# Edits to a minibinder against endoribonuclease YbeY

Target, endoribonuclease YbeY: MPDTAMAPEIDVLIEAEGWAGVDLDGVAARAVRAALDHRGIEEAEIAILACDDARIASLNADFRGKPRPTNVLSWPTEDRAPDVEGGHPAPPDDPELGDIAIAWETCAAEARAGDIPLDHHLTHLLIHATLHLLGYDHERDGDAALMEGVEVEILADLGIENPYR

Starting minibinder: QSLEESLRRYAEARARRLLRRAARRGESDADFYRKFFRPDEDDPEERRREFERQYRIPVSEEAWPALRALLEERLARQ

Predicted structure:
Amino acid sequence: MPDTAMAPEIDVLIEAEGWAGVDLDGVAARAVRAALDHRGIEEAEIAILACDDARIASLNADFRGKPRPTNVLSWPTEDRAPDVEGGHPAPPDDPELGDIAIAWETCAAEARAGDIPLDHHLTHLLIHATLHLLGYDHERDGDAALMEGVEVEILADLGIENPYR
Amino acid sequence: QSLEESLRRYAEARARRLLRRAARRGESDADFYRKFFRPDEDDPEERRREFERQYRIPVSEEAWPALRALLEERLARQ
């Protein structure tokens, strides 16, 4: 009875060799589906660029003015942020949500430093990035509290420990 | 399927999504092509980065020539 023809379309491009040992397609499919299911969203199109630190540093410089690596960057197709602080964004009108870039070396180092299974860390980061595409952010205190709460709920549904404790 | 063929198919799918995004913003194929694929282009990598900045979207090196080819094909049909 669920209409699987409405499953999200996720395109993953691997640009860096470090990702070779990771089932990133599988991790992304589970992370994105969990976030969309939690928000009641049936249709989505997301592109993921799995790159290295050098590539994401170039992107970070171009889009954020910060010429250094980061773990993830996201580019929503629209500004979906709600006017009311701490409110949920409205469901998207258009299934094309946007793009995510995720950097191997930074993500691997973070998982190691935190003693977190790599797949758990990647799942959290992809949920986080998907929520940004949906209009969540953490600039205002109420928005940050909401976004973190939603992330924790989605991760719990996947059996992953709260990363904010 | 060869690695080259897999990358080409991915780049073509990505290019189609990028064109849909431009169309939803009201940009015609002709205007898009003229902005980023000039006839005497001497720095296609700079045009790709310019697109990334303007549209705020990462575009792989493989997707850029696929996007050009798809645009040329669509414009030739009109």

None of these binders has been made or assayed; all structures and effects on binding are computed predictions.

## Round 1: R14K

R14K is predicted to strengthen binding, and the edited design becomes the baseline. The starting design cannot be placed reliably on the target, so the arginine's contacts are unknown. The new lysine, in binder helix 1, forms a salt bridge with D99 on a target strand. Both side chains are positive, so charge alone does not explain the preference.

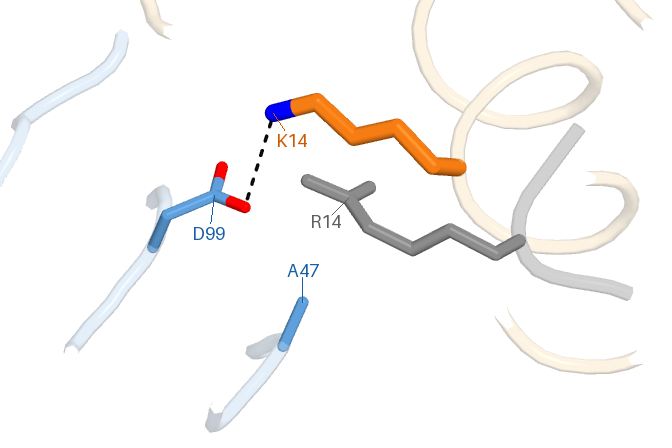
R14K near target A47 and D99, with the old side chain in gray, the new one in orange and target residues in blue. The close-ups each come from a single predicted structure, whose polar contacts are dashed; a bond that most other predictions lack is treated as absent in the text.

## Round 2: R17E

R17E ranks about level with the baseline and is not kept. In helix 1, R17 lies against target E96, hydrogen-bonds to the G98 backbone and pairs with D99. Glutamate still touches E96 but brings negative charge close to both acids, and binder R21 loses its bridge to E96. New contacts elsewhere, including a salt bridge from binder E52 to target R55, may offset these costs.

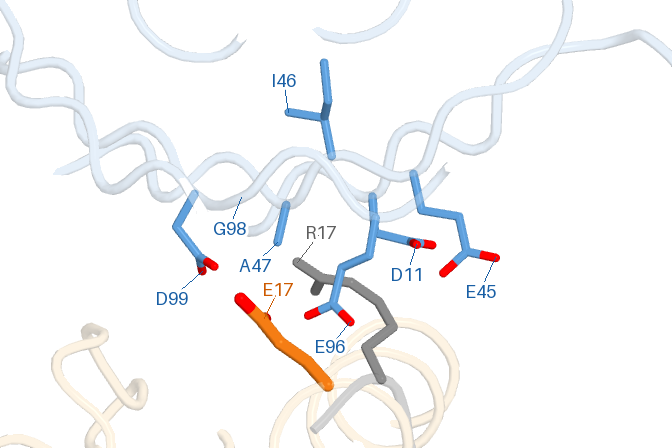
R17E with target D11, E45, I46, A47, E96, G98 and D99.

## Round 3: L18I

Predicted binding is essentially unchanged by L18I, so leucine stays. Neither isomer makes a lasting target contact from this helix 1 position. Binder Y10 gains contact with target D11, and binder R17 with target E45, without evident benefit.

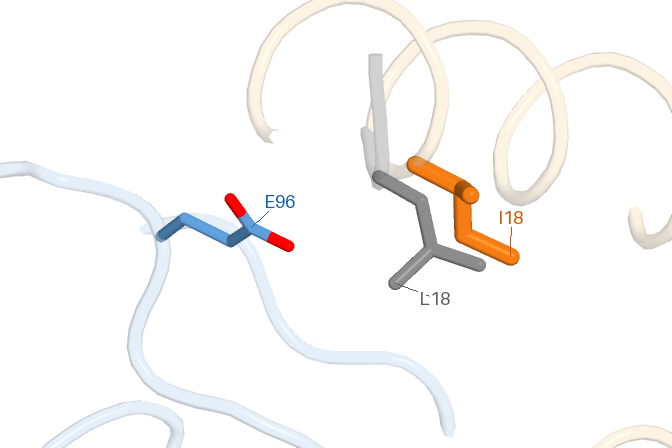
L18I near target E96.

## Round 4: S6R

The predicted effect of S6R is positive, and the edit is carried forward. Serine, early in helix 1, only grazes target L13. Arginine hydrogen-bonds to the backbone of target V12 and forms a salt bridge with D25 on a target helix, suggesting that its length and charged tip reach partners that serine cannot. Binder E52 and V59 also engage target R55, and binder P58 settles against target L59.

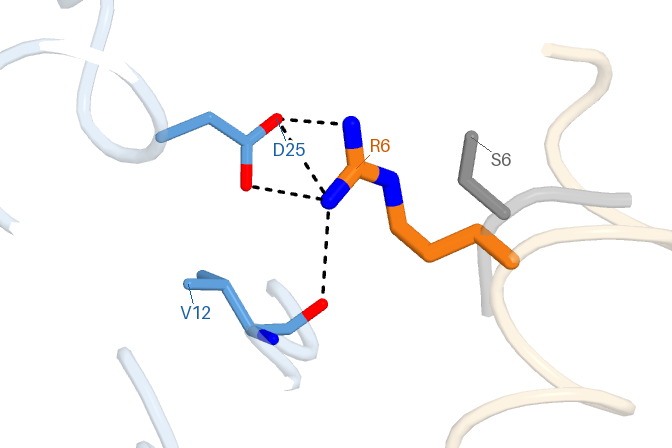
S6R with target V12 and D25, the previous binder superimposed on the new pose.

## Round 5: I57V

I57V ranks better and enters the baseline. This binder loop residue makes only glancing contact with target F63, W75 and D99, both before and after losing a methyl group, so its own contacts do not explain the gain. Elsewhere, binder R24 picks up a salt bridge with target E78 and contact with D94, while binder R49 loses a hydrogen bond to target S58.

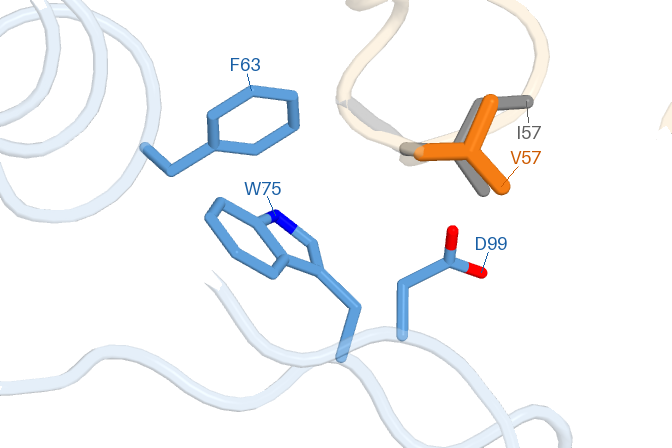
I57V beside target F63, W75 and D99.

## Round 6: A13S

With A13S, predicted binding is stronger, and the serine is retained. Alanine in helix 1 merely brushes D11 on a target strand, whereas serine hydrogen-bonds to it. The likely advantage is a hydroxyl that gives the acidic residue a polar partner while adding little bulk.

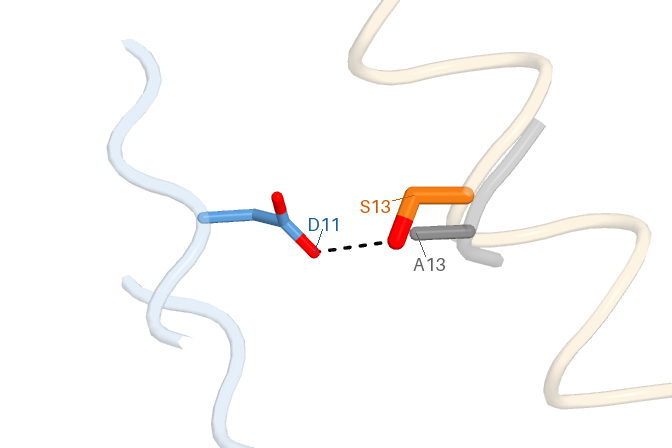
A13S beside target D11.

## Round 7: D31E, Q54E and P65E

Together, D31E, Q54E and P65E rank better than the baseline, and all are kept. They lie in binder helices 2, 3 and 4, respectively, and none holds a target contact before or after. Binder Y10 gains packing against target D11, V12 and A47, and binder R48 is no longer near the like-charged target R55, although binder R16 loses salt bridges to target E9 and E45. The benefit appears indirect and cannot be assigned to one edit.

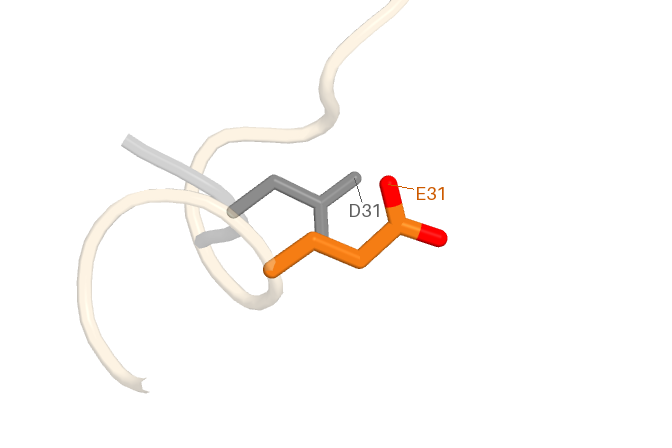
D31E, with no target residue near enough to show.

## Round 8: E52Q

E52Q has a neutral predicted effect, and the baseline stands. In helix 3, E52 rests against target F63 with its charge close to target D62. Glutamine preserves the F63 contact and removes the pairing of like charges, which suggests that this repulsion costs little.

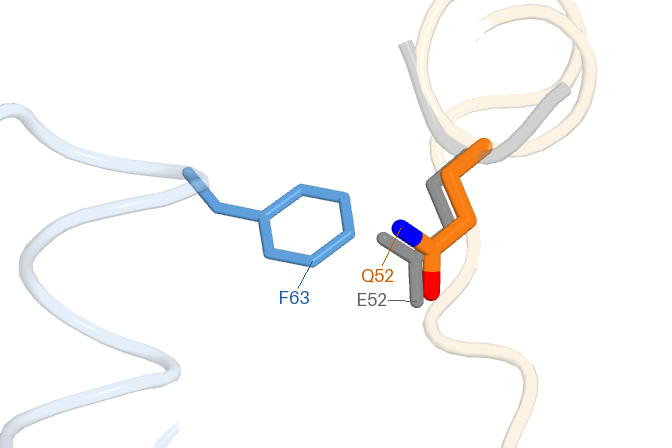
E52Q beside target F63.

## Round 9: R9Y

R9Y leaves the ranking about where it is and is not adopted. Arginine at this helix 1 position has no persistent target partner. Tyrosine just reaches target D11, apparently too lightly to matter.

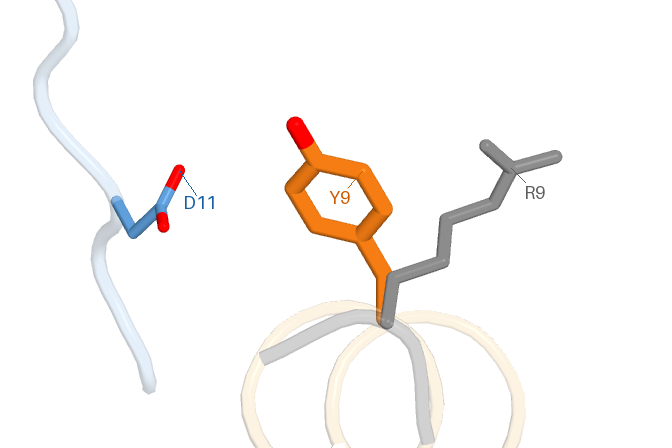
R9Y near target D11.

## Round 10: R21K

Predicted binding is much weaker with R21K, so arginine remains. From helix 1, R21 lies against target loop residues T77 and E96 and forms salt bridges with E96 and D99. Lysine keeps the charge but loses the bridges and only skims T77 and E96; binder Y10 also loses contact with target I48. The site seems to need arginine's longer reach and broad guanidinium group, which can engage neighboring acids together.

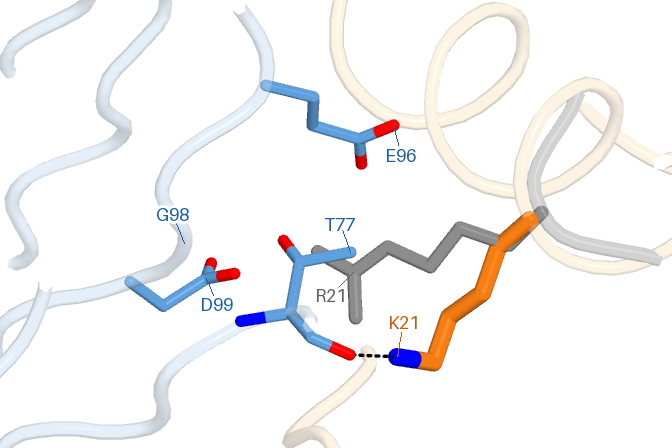
R21K with target T77, E96, G98 and D99.

## Round 11: R9Y, F51L, V57R and E61P

The combination of R9Y, F51L, V57R and E61P is predicted to strengthen binding and becomes the baseline. In the binder loop, R57 replaces valine's faint contacts with a salt bridge to target E96. Binder Y9 now sits against target D11, while positions 51 and 61, in helices 3 and 4, remain without stable target contacts.

Binder R21 also changes partners, giving up its bridge to target D99 and its packing against E96 for a hydrogen bond to T77 and a bridge to E78. Another positive charge plausibly suits these acidic loops, but V57R is not isolated here, and R9Y alone is neutral in round 9. The gain belongs to the set.

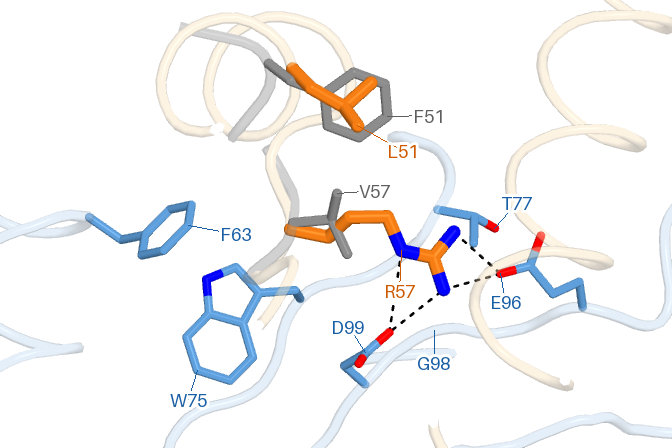
V57R and F51L with target F63, W75, T77, E96, G98 and D99.

## Round 12: R6K, S13K and R24G

R6K, S13K and R24G together rank far worse and are discarded. All lie in helix 1. K6 loses arginine's links to target V12 and D25, and G24 loses the packing and salt bridge with target D94; glycine may also loosen the helix. K13 trades a hydrogen bond to target D11 for salt bridges with E9 and D11, and binder R17 also reaches target E9. The losses seem to outweigh these gains, though each edit's share is unknown.

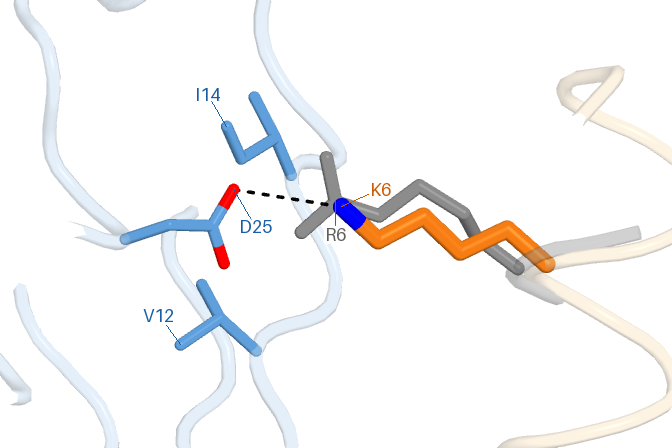
R6K with target V12, I14 and D25.

## Round 13: P44S

P44S makes no appreciable difference to predicted binding, and proline stays. Serine allows more backbone freedom, but neither residue maintains contact with the target from this position in helix 3.

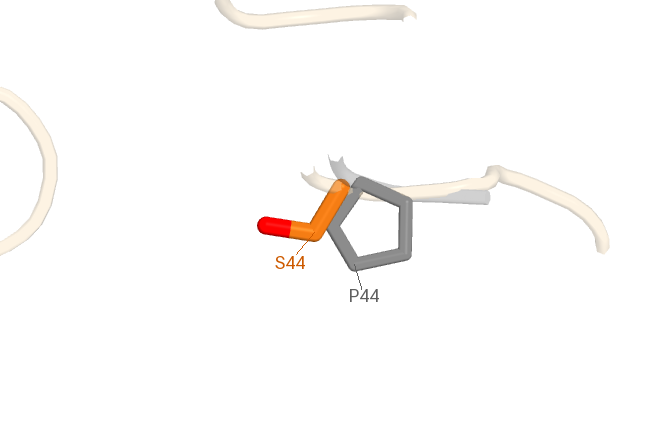
P44S, with no target residue within drawing range.

## Round 14: E52Q

On the current baseline, E52Q again ranks about the same and is set aside. Glutamate and glutamine both lean on target F63, so this contact appears indifferent to charge. Binder R17 and R21 gain hydrogen bonds to the target backbone, while binder P58 loses contact with target L59.

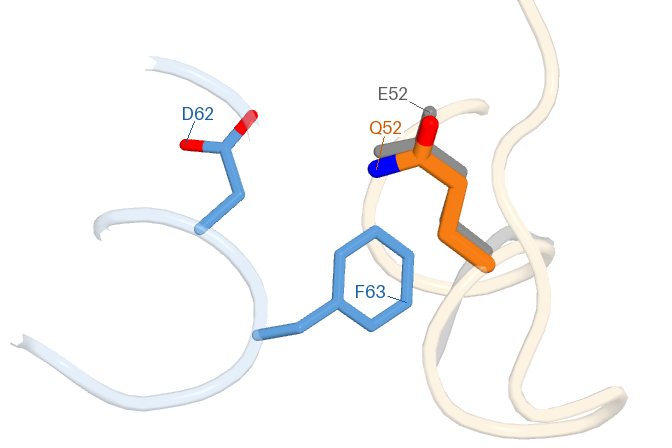
E52Q with target D62 and F63.

## Round 15: R6I

The predicted effect of R6I is strongly negative, and the baseline keeps arginine. Short and nonpolar, isoleucine can supply neither the hydrogen bond to the target V12 backbone nor the salt bridge to D25, and it scarcely reaches V12 and L13. Binder P58 also parts from target L59. With rounds 4 and 12, this points to arginine's polar contacts as an anchor for helix 1.

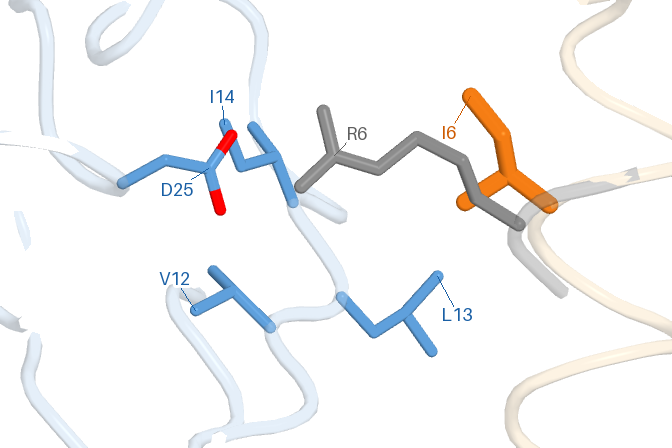
R6I with target V12, L13, I14 and D25.

## Round 16: R56Q

R56Q is predicted to leave binding much as it is and is not carried forward. Either side chain in this binder loop only grazes target F63 and W75. Among other shifts, binder R21 loses both a salt bridge to target E96 and an unfavorable approach to target R80, changes that may cancel.

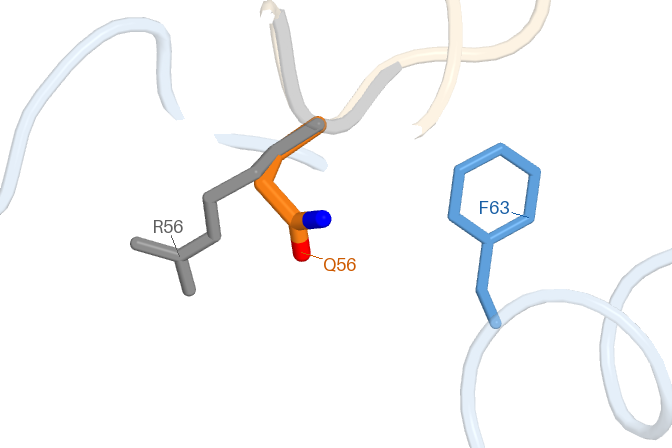
R56Q near target F63.

## Round 17: Y10M

Y10M is predicted to weaken binding greatly, so tyrosine is retained. From helix 1, Y10 spreads across target strand residues D11, V12, L13, A47 and I48, whereas methionine covers only D11 and L13. A narrow, flexible chain probably cannot replace the broad ring on this surface. Binder R17 and P58 also lose packing against target E45 and D99, respectively, although binder R57 gains contact with target T77.

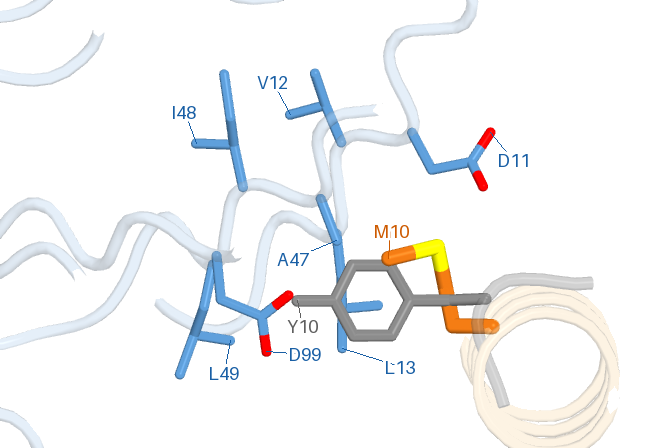
Y10M with target D11, V12, L13, A47, I48, L49 and D99.

## The final design

The best design is the baseline from round 11, which ranks far better than the start and has a confidently predicted interface. Relative to the start, it carries S6R, R9Y, A13S, R14K, D31E, F51L, Q54E, I57R, E61P and P65E.

Final sequence: QSLEERLRYYAESKARRLLRRAARRGESDAEFYRKFFRPDEDDPEERRRELEREYRRPVSPEAWEALRALLEERLARQ

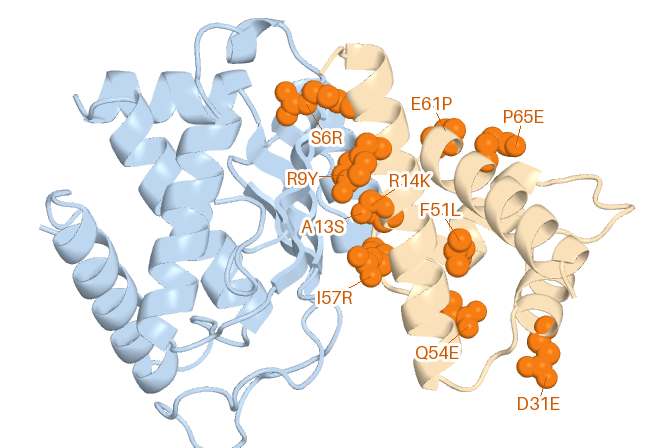
The final complex, with the target in pale blue, the binder in pale orange and side chains that differ from the start as orange spheres.

## What the predictions favor against YbeY

The predictions favor a positively charged helix laid across the target's strands and acidic loops. The clearest preferences are for arginine at binder position 6, reaching target V12 and D25; tyrosine at 10, covering the target strands around L13 and A47; and arginine at 21, among target T77, E78, D94 and E96. Single edits also support lysine at binder position 14, facing target D99, and serine at 13, facing target D11.

Other modelled contacts are less firmly established as requirements. Binder R17, R20, R24 and R57 pair with target acids, though reversing the charge at 17 is tolerated in an early baseline. Binder L7 and Y9 add packing along the strands, and binder P58 nestles against target L59, F63, W75 and D99.

Single edits at binder positions 18, 44, 52 and 56 bring no predicted gain. The changes to avoid are those that cost helix 1 its reach or breadth: a short nonpolar residue at 6, a slender chain in place of the ring at 10, or lysine at 21, where keeping the charge is not enough to preserve predicted binding.